Mutating a nanobody against KhpA, one variant at a time

KhpA is a bacterial RNA-binding protein. The site on it combined a helical face carrying I49, A56, R57 and R60, a strand running from A75 to I79, and nearby loop residues such as H52, G53 and D80.

Target sequence: MVTMEEELIAYIARALVDRPGEVTVTKSPGEGLEILQLRVASEDVGKVIGKHGRIARALRTLLSASAHASQTRYALEIID

Starting nanobody: EVQLVESGGGLVQAGGSLRLSCVASGISLRYSLNAWYRQPPGNERDWVATILGSATVYADSVKGRFTVSRDNAKNTLYLQMNSLEPEDTATYYCWDDRGDIWGQGTLVTVSS

This is the structural model for those sequences.
């Protein structure tokens, strides 16, 4: 079952990368939070982090806003 | 109280290497978005590198020479600087996304 947060991250990542078919988002438990693991092709890592980390920061902000509504705290990890 | 404390700066000759450390207290760097910045004398603070999880990105001027890493057990962010050039002379700051938290900086001077 895919949560709204997983779908949101995957949708945005696919719009940013050169290889959208290699984008996956999985969820795993962490310490007092859920971990969203965003996997992209290695050459696309820079596109989901963005210059100066601006994209990654924006994704974390969106997750924080969504977590308020869902009462679930999320962390984002990017894996290549 | 959240604090970031940089160390490891100093004087080094061109071509040399230094490793900077940034120890966090009051906040866990696990799951954090972290970065290194630098401020050359008389100039504005420039972005150097960003890390999230295992993923890293670098400014073009340092690619291939600098490596950012994090040791979650020690709650410490590192910047390995190799092949240093005089234009790398700056005060280096670590940064944490949560609350826009900055360290006090550590001075790196690269002599020709």
């Amino acid at each position: 079952m895919v949560t709204m947060e997983e779908e949101l991250i995957a949708y945005i990542a696919r719009a940013l990368v050169d290889r959208p078919g290699e984008v996956t988002v999985t969820k795993s438990p962490g310490e007092g939070l859920e971990i969203l693991q965003l996997r992209v092709a290695s050459e696309d890592v820079g596109k989901v982090i963005g210059k100066h980390g601006r994209i990654a920061r924006a994704l974390r902000t969106l997750l924080s806003a969504s977590a308020h509504a869902s009462q679930t705290r999320y962390a984002l990890e990017i894996i290549d | 109280e959240v604090q970031l404390v940089e160390s490891g700066g100093g004087l080094v000759q061109a071509g040399g290497s230094l490793r900077l450390s940034c120890v966090a207290s009051g906040i866990s760097l696990r799951y954090s978005l972290n970065a290194w910045y630098r401020q050359p004398p008389g100039n504005e603070r420039d972005w150097v590198a960003t890390i999230l999880g295992s993923a890293t990105v670098y400014a073009d001027s340092v690619k291939g020479r600098f490596t950012v890493s994090r040791d979650n057990a020690k709650n410490t962010l590192y910047l390995q600087m190799n092949s240093l050039e005089p234009e790398d002379t700056a005060t280096y700051y670590c940064w944490d996304d949560r609350g826009d938290i900055w360290g006090q900086g550590t001075l790196v001077t690269v002599s020709s």

Numbering is sequential along each chain, with no antibody scheme. Every structure and outcome here reflects a computer model's view of the interface, and none came from the lab. Each variant was built on the best design so far, called the working design, and compared with it.

The first variant was L33G+L52I. Binder L33, in CDR1, lay against the target's A56, R57 and R60, and binder L52, in CDR2, against its L76 and I78. Predicted binding by this variant trailed that of the working design badly, and no reliable complex emerged. Glycine removes a whole side chain, a plausible cause, but the pair could not separate the two effects.

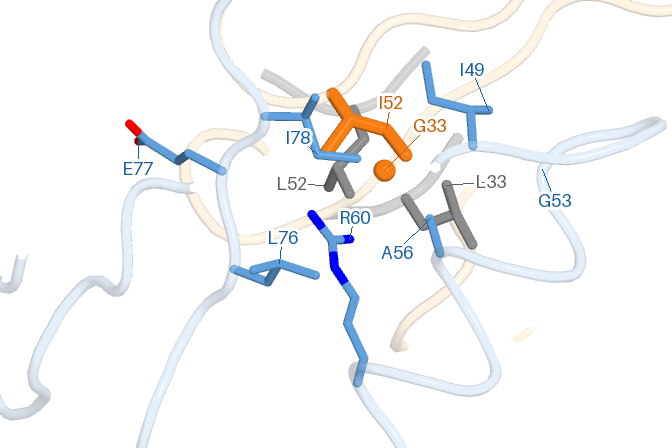
L33G+L52I near target A56, R60, L76 and I78, with old side chains gray, new ones orange and target residues blue. Here and below, any dashes link polar atoms that lie close in one sampled model; the description keeps to bonds found in a majority of the models.

L33S changed only the leucine resting on target A56, R57 and R60. It probably left the binder holding the target far less tightly. The model could not place it with confidence, and serine may simply be too short to reach along the helix.

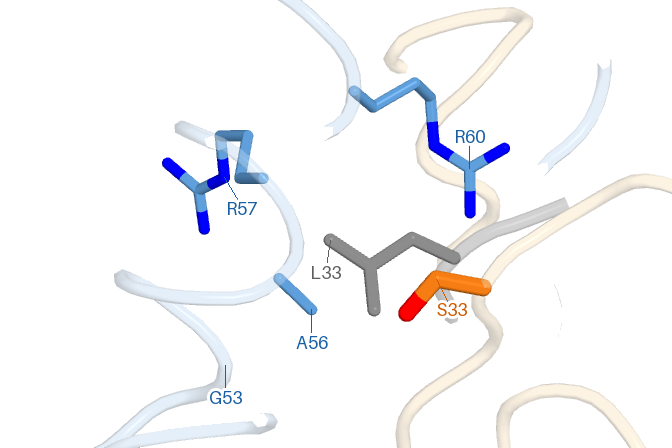
L33S beside target G53, A56, R57 and R60.

D100E lengthened a CDR3 acid that formed a salt bridge with target R57. The calculations indicated that it was about neutral toward complex formation. The glutamate found no lasting partner, while binder Y31 gained a hydrogen bond to the target's E31 backbone and binder L52 lost touch with L76. That salt bridge seemed dispensable, and the mutation was not kept.

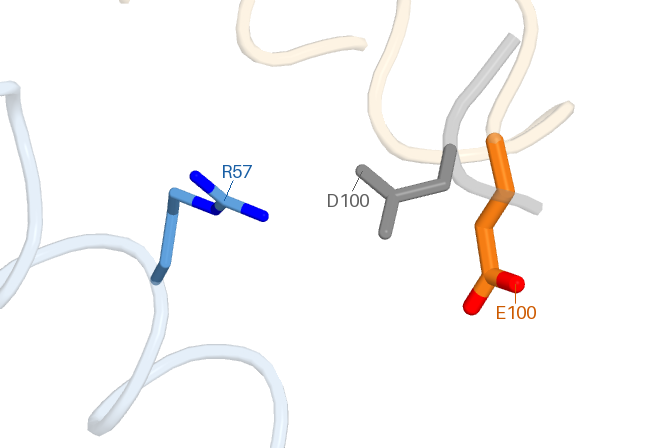
D100E with target R57.

A55R replaced a CDR2 alanine that sat against target I78. The variant's predicted affinity sank below that of the working design. Yet the arginine touched target V45, I49, I78, I79 and D80, with a hydrogen bond to the I78 backbone and a salt bridge to D80. Binder T50 traded its packing on G53 for a hydrogen bond to the H52 backbone, and binder L52 left L76. Fitting the arginine in may have shifted the loop at a cost the extra contacts did not repay.

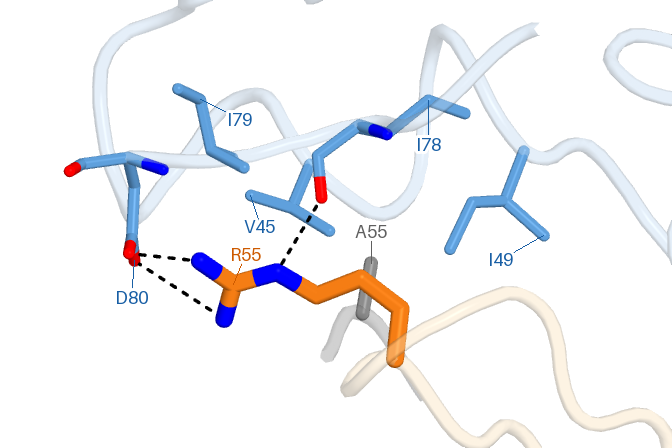
A55R among target V45, I49, I78, I79 and D80.

A55S added just a hydroxyl to the same alanine on target I78. The binder bearing it was predicted to stick worse than the working design, and its placement was uncertain. A polar group is probably unwelcome among these aliphatic target side chains.

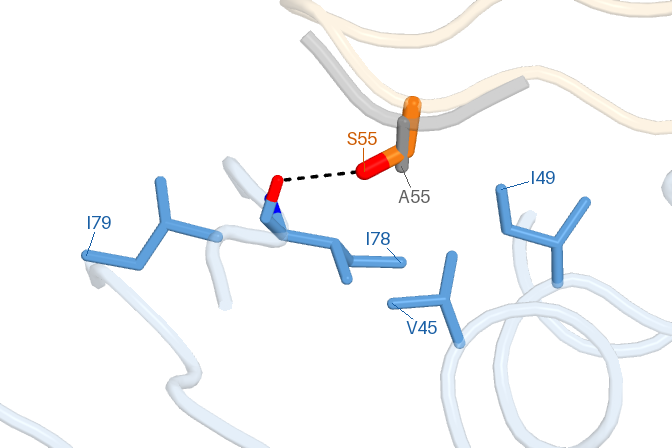
A55S near target V45, I49, I78 and I79.

L52A shortened the binder leucine that contacted target L76 and I78. This sequence bound much more loosely in the model, with no dependable docking arrangement. A methyl group likely leaves that hydrophobic patch largely uncovered.

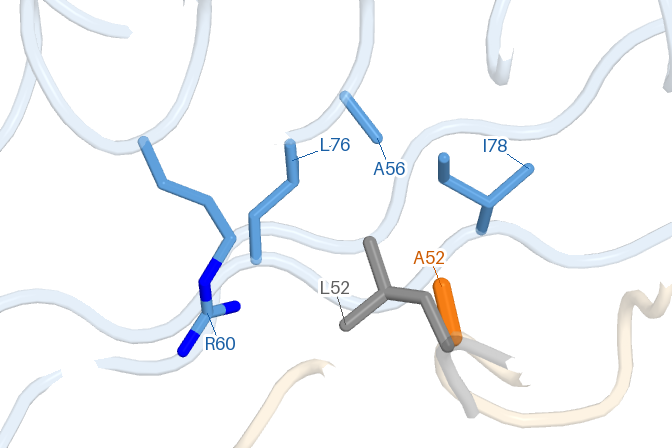
L52A with target A56, R60, L76 and I78.

Y31R+S54L came next. Binder Y31, in CDR1, packed against the target's L33, I35 and A75 and hydrogen-bonded through its backbone to R60. Binder S54, in CDR2, only grazed target I78, I79 and D80. Predicted binding fell far behind the working design, without a trustworthy pose. Swapping an aromatic ring for a charge on a nonpolar surface could explain this, but neither mutation was tested alone.

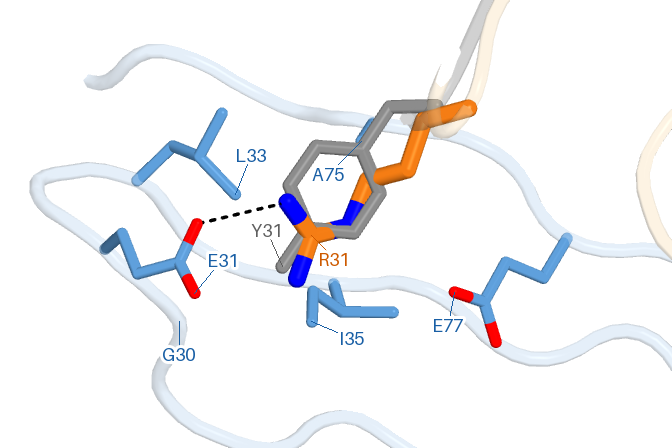
The Y31R mutation near target E31, L33, I35 and A75.

L33Y put a ring in place of the binder leucine on target A56, R57 and R60. In all likelihood it left the binder gripping much less tightly. No convincing complex formed, which suggests that the space against the helix is too tight for tyrosine.

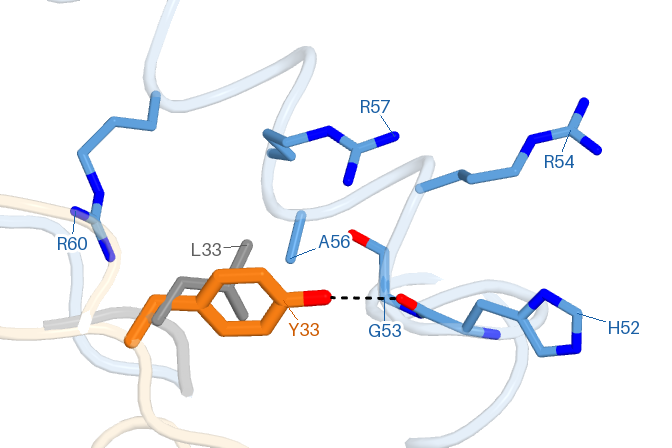
L33Y beside target G53, A56, R57 and R60.

R30I+L33V altered two CDR1 residues: R30, which brushed target E31, and the leucine on target A56, R57 and R60. The calculations indicated that the pair strongly disfavored complex formation, and they gave no settled pose. Either the valine's shorter reach or the lost charge near E31 might have been responsible.

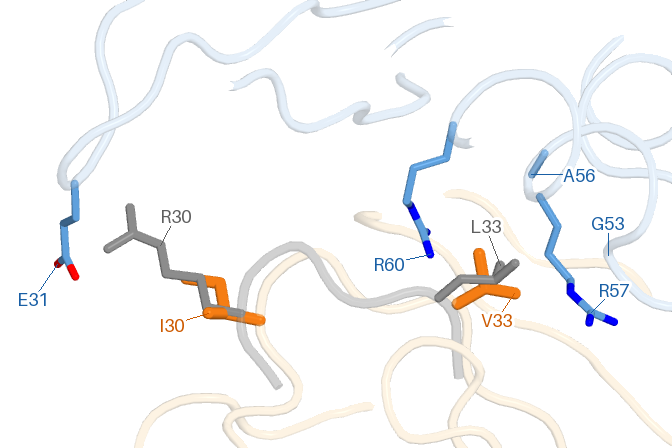
R30I+L33V with target E31, A56, R57 and R60.

L33Q gave that same helix-facing binder position a polar side chain. Its computed affinity stayed roughly level with the working design. The glutamine packed on target R60 and hydrogen-bonded to the backbone of G53 and R57. Binder Y31 also picked up contacts with target E31, and binder S54 a backbone hydrogen bond with I78. Glutamine, like leucine, is medium-sized and unbranched at the beta carbon, so shape may matter more here than greasiness. The leucine stayed.

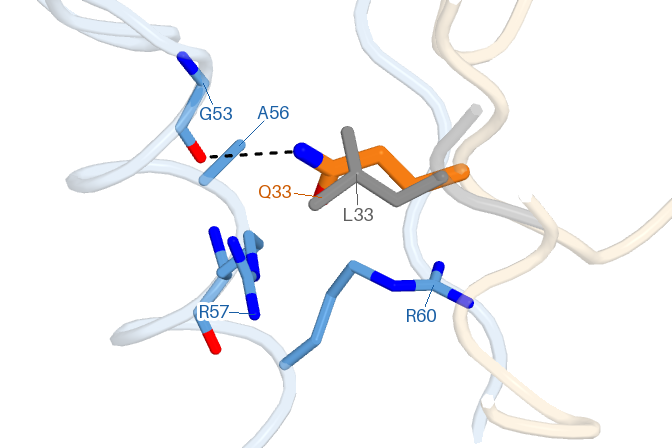
L33Q against target G53, A56, R57 and R60.

L52I, on its own, moved the branch point of the binder side chain lying on target L76 and I78. The binder bearing it was expected to stick better than the working design. Isoleucine kept both contacts and added target I49 and R60, apparently bridging the strand and the helical face. Binder Y31 gained contacts with target G30 and E31, while binder D100 lost its salt bridge to R57. L52I was carried forward, and its result pointed to L33G as the likely problem in the first variant.

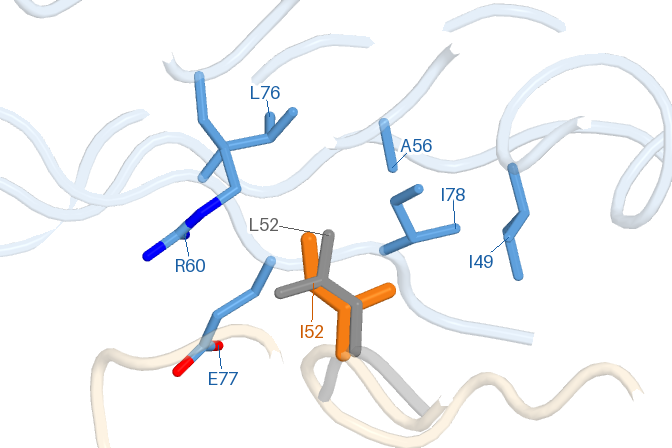
L52I among target I49, R60, L76 and I78.

T56N changed a CDR2 threonine that only skimmed target I49 and D80. The sequence containing it bound with essentially unchanged tightness in the prediction. Asparagine still just brushed I49, so this position probably contributed little, and the threonine stayed.

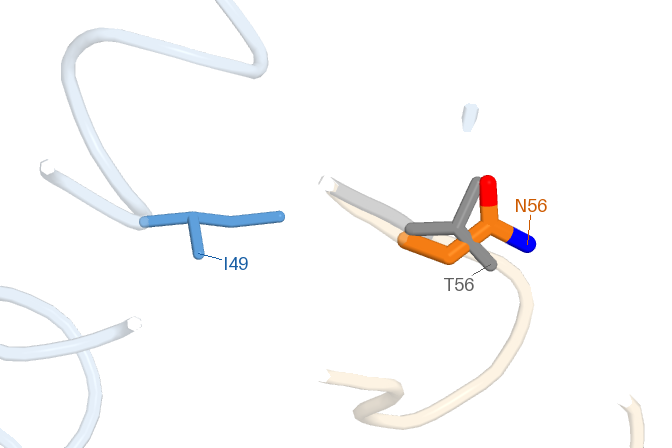
T56N near target I49.

L33V was then tried singly, again replacing the binder leucine on target A56, R57 and R60. Modelled binding lagged far behind the working design, and no pose could be trusted. Valine is hydrophobic but short and beta-branched, which supports the idea that this spot selects for reach and shape.

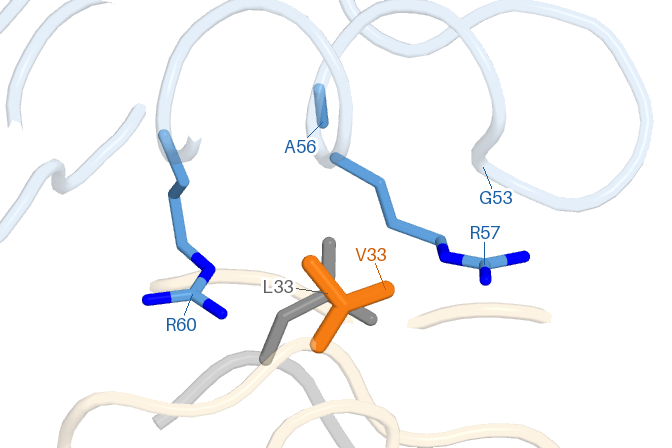
L33V beside target G53, A56, R57 and R60.

D97N swapped an acid for an amide at the CDR3 residue that formed a salt bridge with target R60. It probably left the binder attached much less tightly, and the model found no firm placement. Since the two side chains are nearly the same size, the negative charge was likely what mattered.

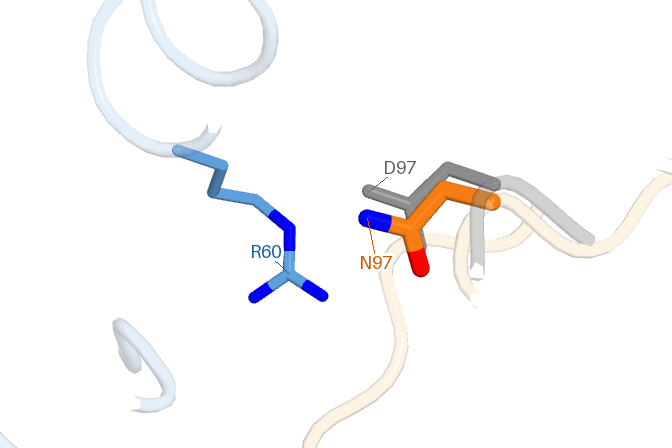
D97N near target R60, with the variant laid onto the earlier design's pose.

A55V enlarged the binder alanine, which by now both packed on target I78 and shared a backbone hydrogen bond with it. The calculations indicated that this heavily disfavored the complex. Valine touched target I49, I78 and I79, but the backbone bond disappeared. So did binder S54's hydrogen bonds to the backbone of I78 and D80, and binder I52's contact with I49. The added bulk seemingly pried CDR2 off the target strand.

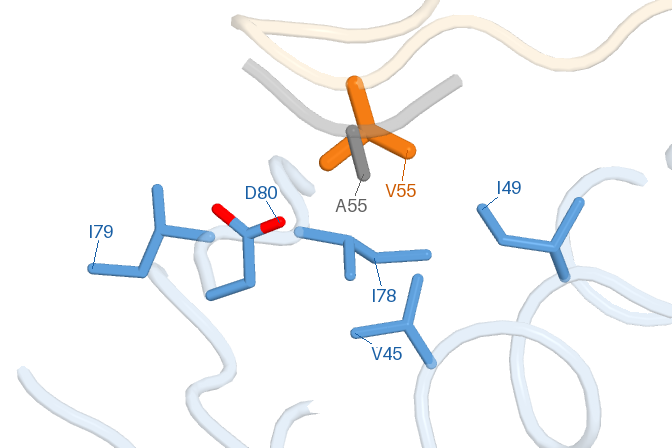
A55V among target I49, I78, I79 and D80.

S54T+D97E added a carbon to each of two binder residues. S54 had a backbone hydrogen bond with target I78 and bonded to both the backbone and side chain of D80, while D97 paired with target R60. The variant's affinity probably rose above that of the working design. Threonine preserved the serine's bonds, and glutamate kept the salt bridge while also packing on R60, though binder Y31 lost contact with G30. The longer acid may fit better, or threonine may steady an extended backbone, but neither could be credited separately. Both were carried forward.

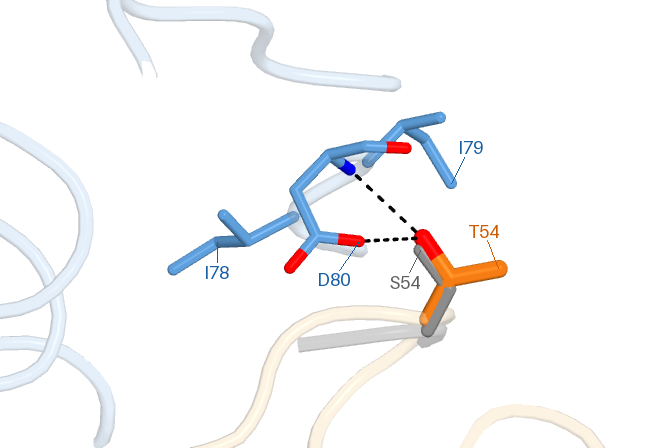
The S54T mutation with target I78, I79 and D80.

T50A trimmed a CDR2 threonine that was then in only light contact with target I49, H52 and G53. The binder bearing it was predicted to stick far worse, with no credible pose. Such slight contacts do not explain the result, although the threonine may help support the loop.

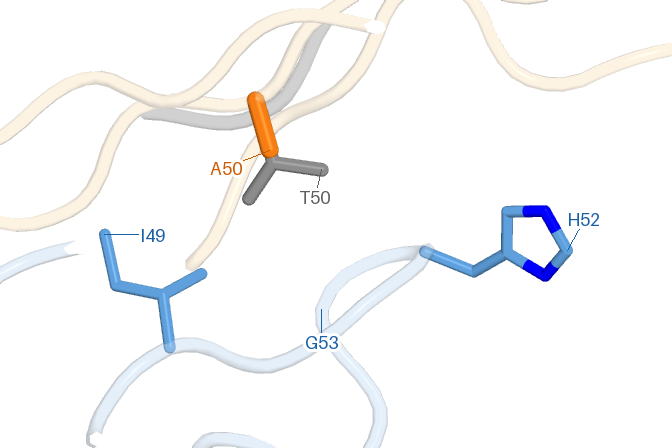
T50A near target I49, H52 and G53.

V57A trimmed a CDR2 valine that rested on target I49. The sequence containing it was computed to bind more tightly. Alanine still reached I49, and binder T50 now packed there too, so the smaller side chain may have let the surfaces settle closer. It was kept.

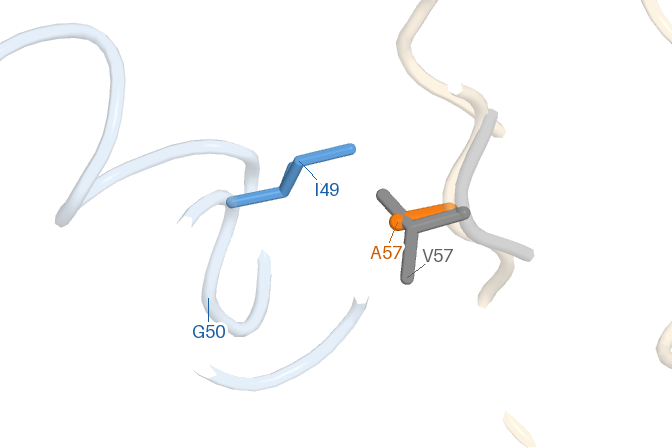
V57A beside target I49 and G50.

The best design overall was therefore L52I+S54T+V57A+D97E, with a confidently modelled interface and much better predicted binding than the start.

Final nanobody: EVQLVESGGGLVQAGGSLRLSCVASGISLRYSLNAWYRQPPGNERDWVATIIGTATAYADSVKGRFTVSRDNAKNTLYLQMNSLEPEDTATYYCWDERGDIWGQGTLVTVSS

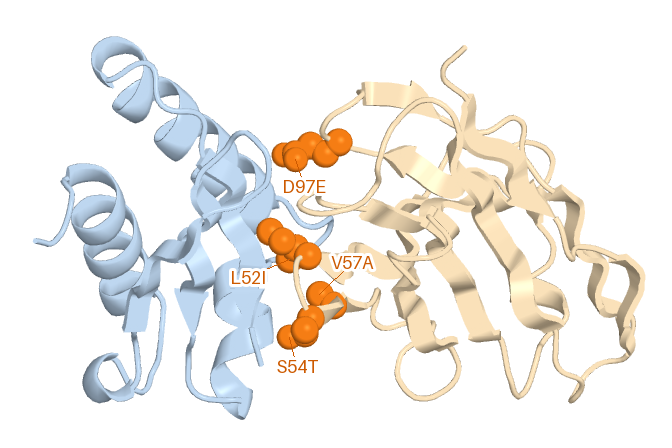
The final complex, with the target pale blue, the binder pale orange and the side chains that differ from the start as orange spheres.

For this target, the predictions favor a CDR2 that lies close along the strand at I78. That means isoleucine at binder position 52 to span target I49, L76 and I78, a small hydroxyl residue at 54 to bond with D80, alanine at 55 and 57, and threonine retained at 50. Against the target helix, they favor leucine or glutamine at binder 33 and an acid at 97 to pair with R60, whereas the salt bridge from 100 appeared optional. Binder Y31, W47 and W95 also packed on the target in the final model, though none was varied alone.

The predictions argue against short, beta-branched or aromatic residues at binder 33, shrinking 50 or 52, neutralizing 97, and adding bulk or polarity at 55, where extra contacts came with weaker computed binding.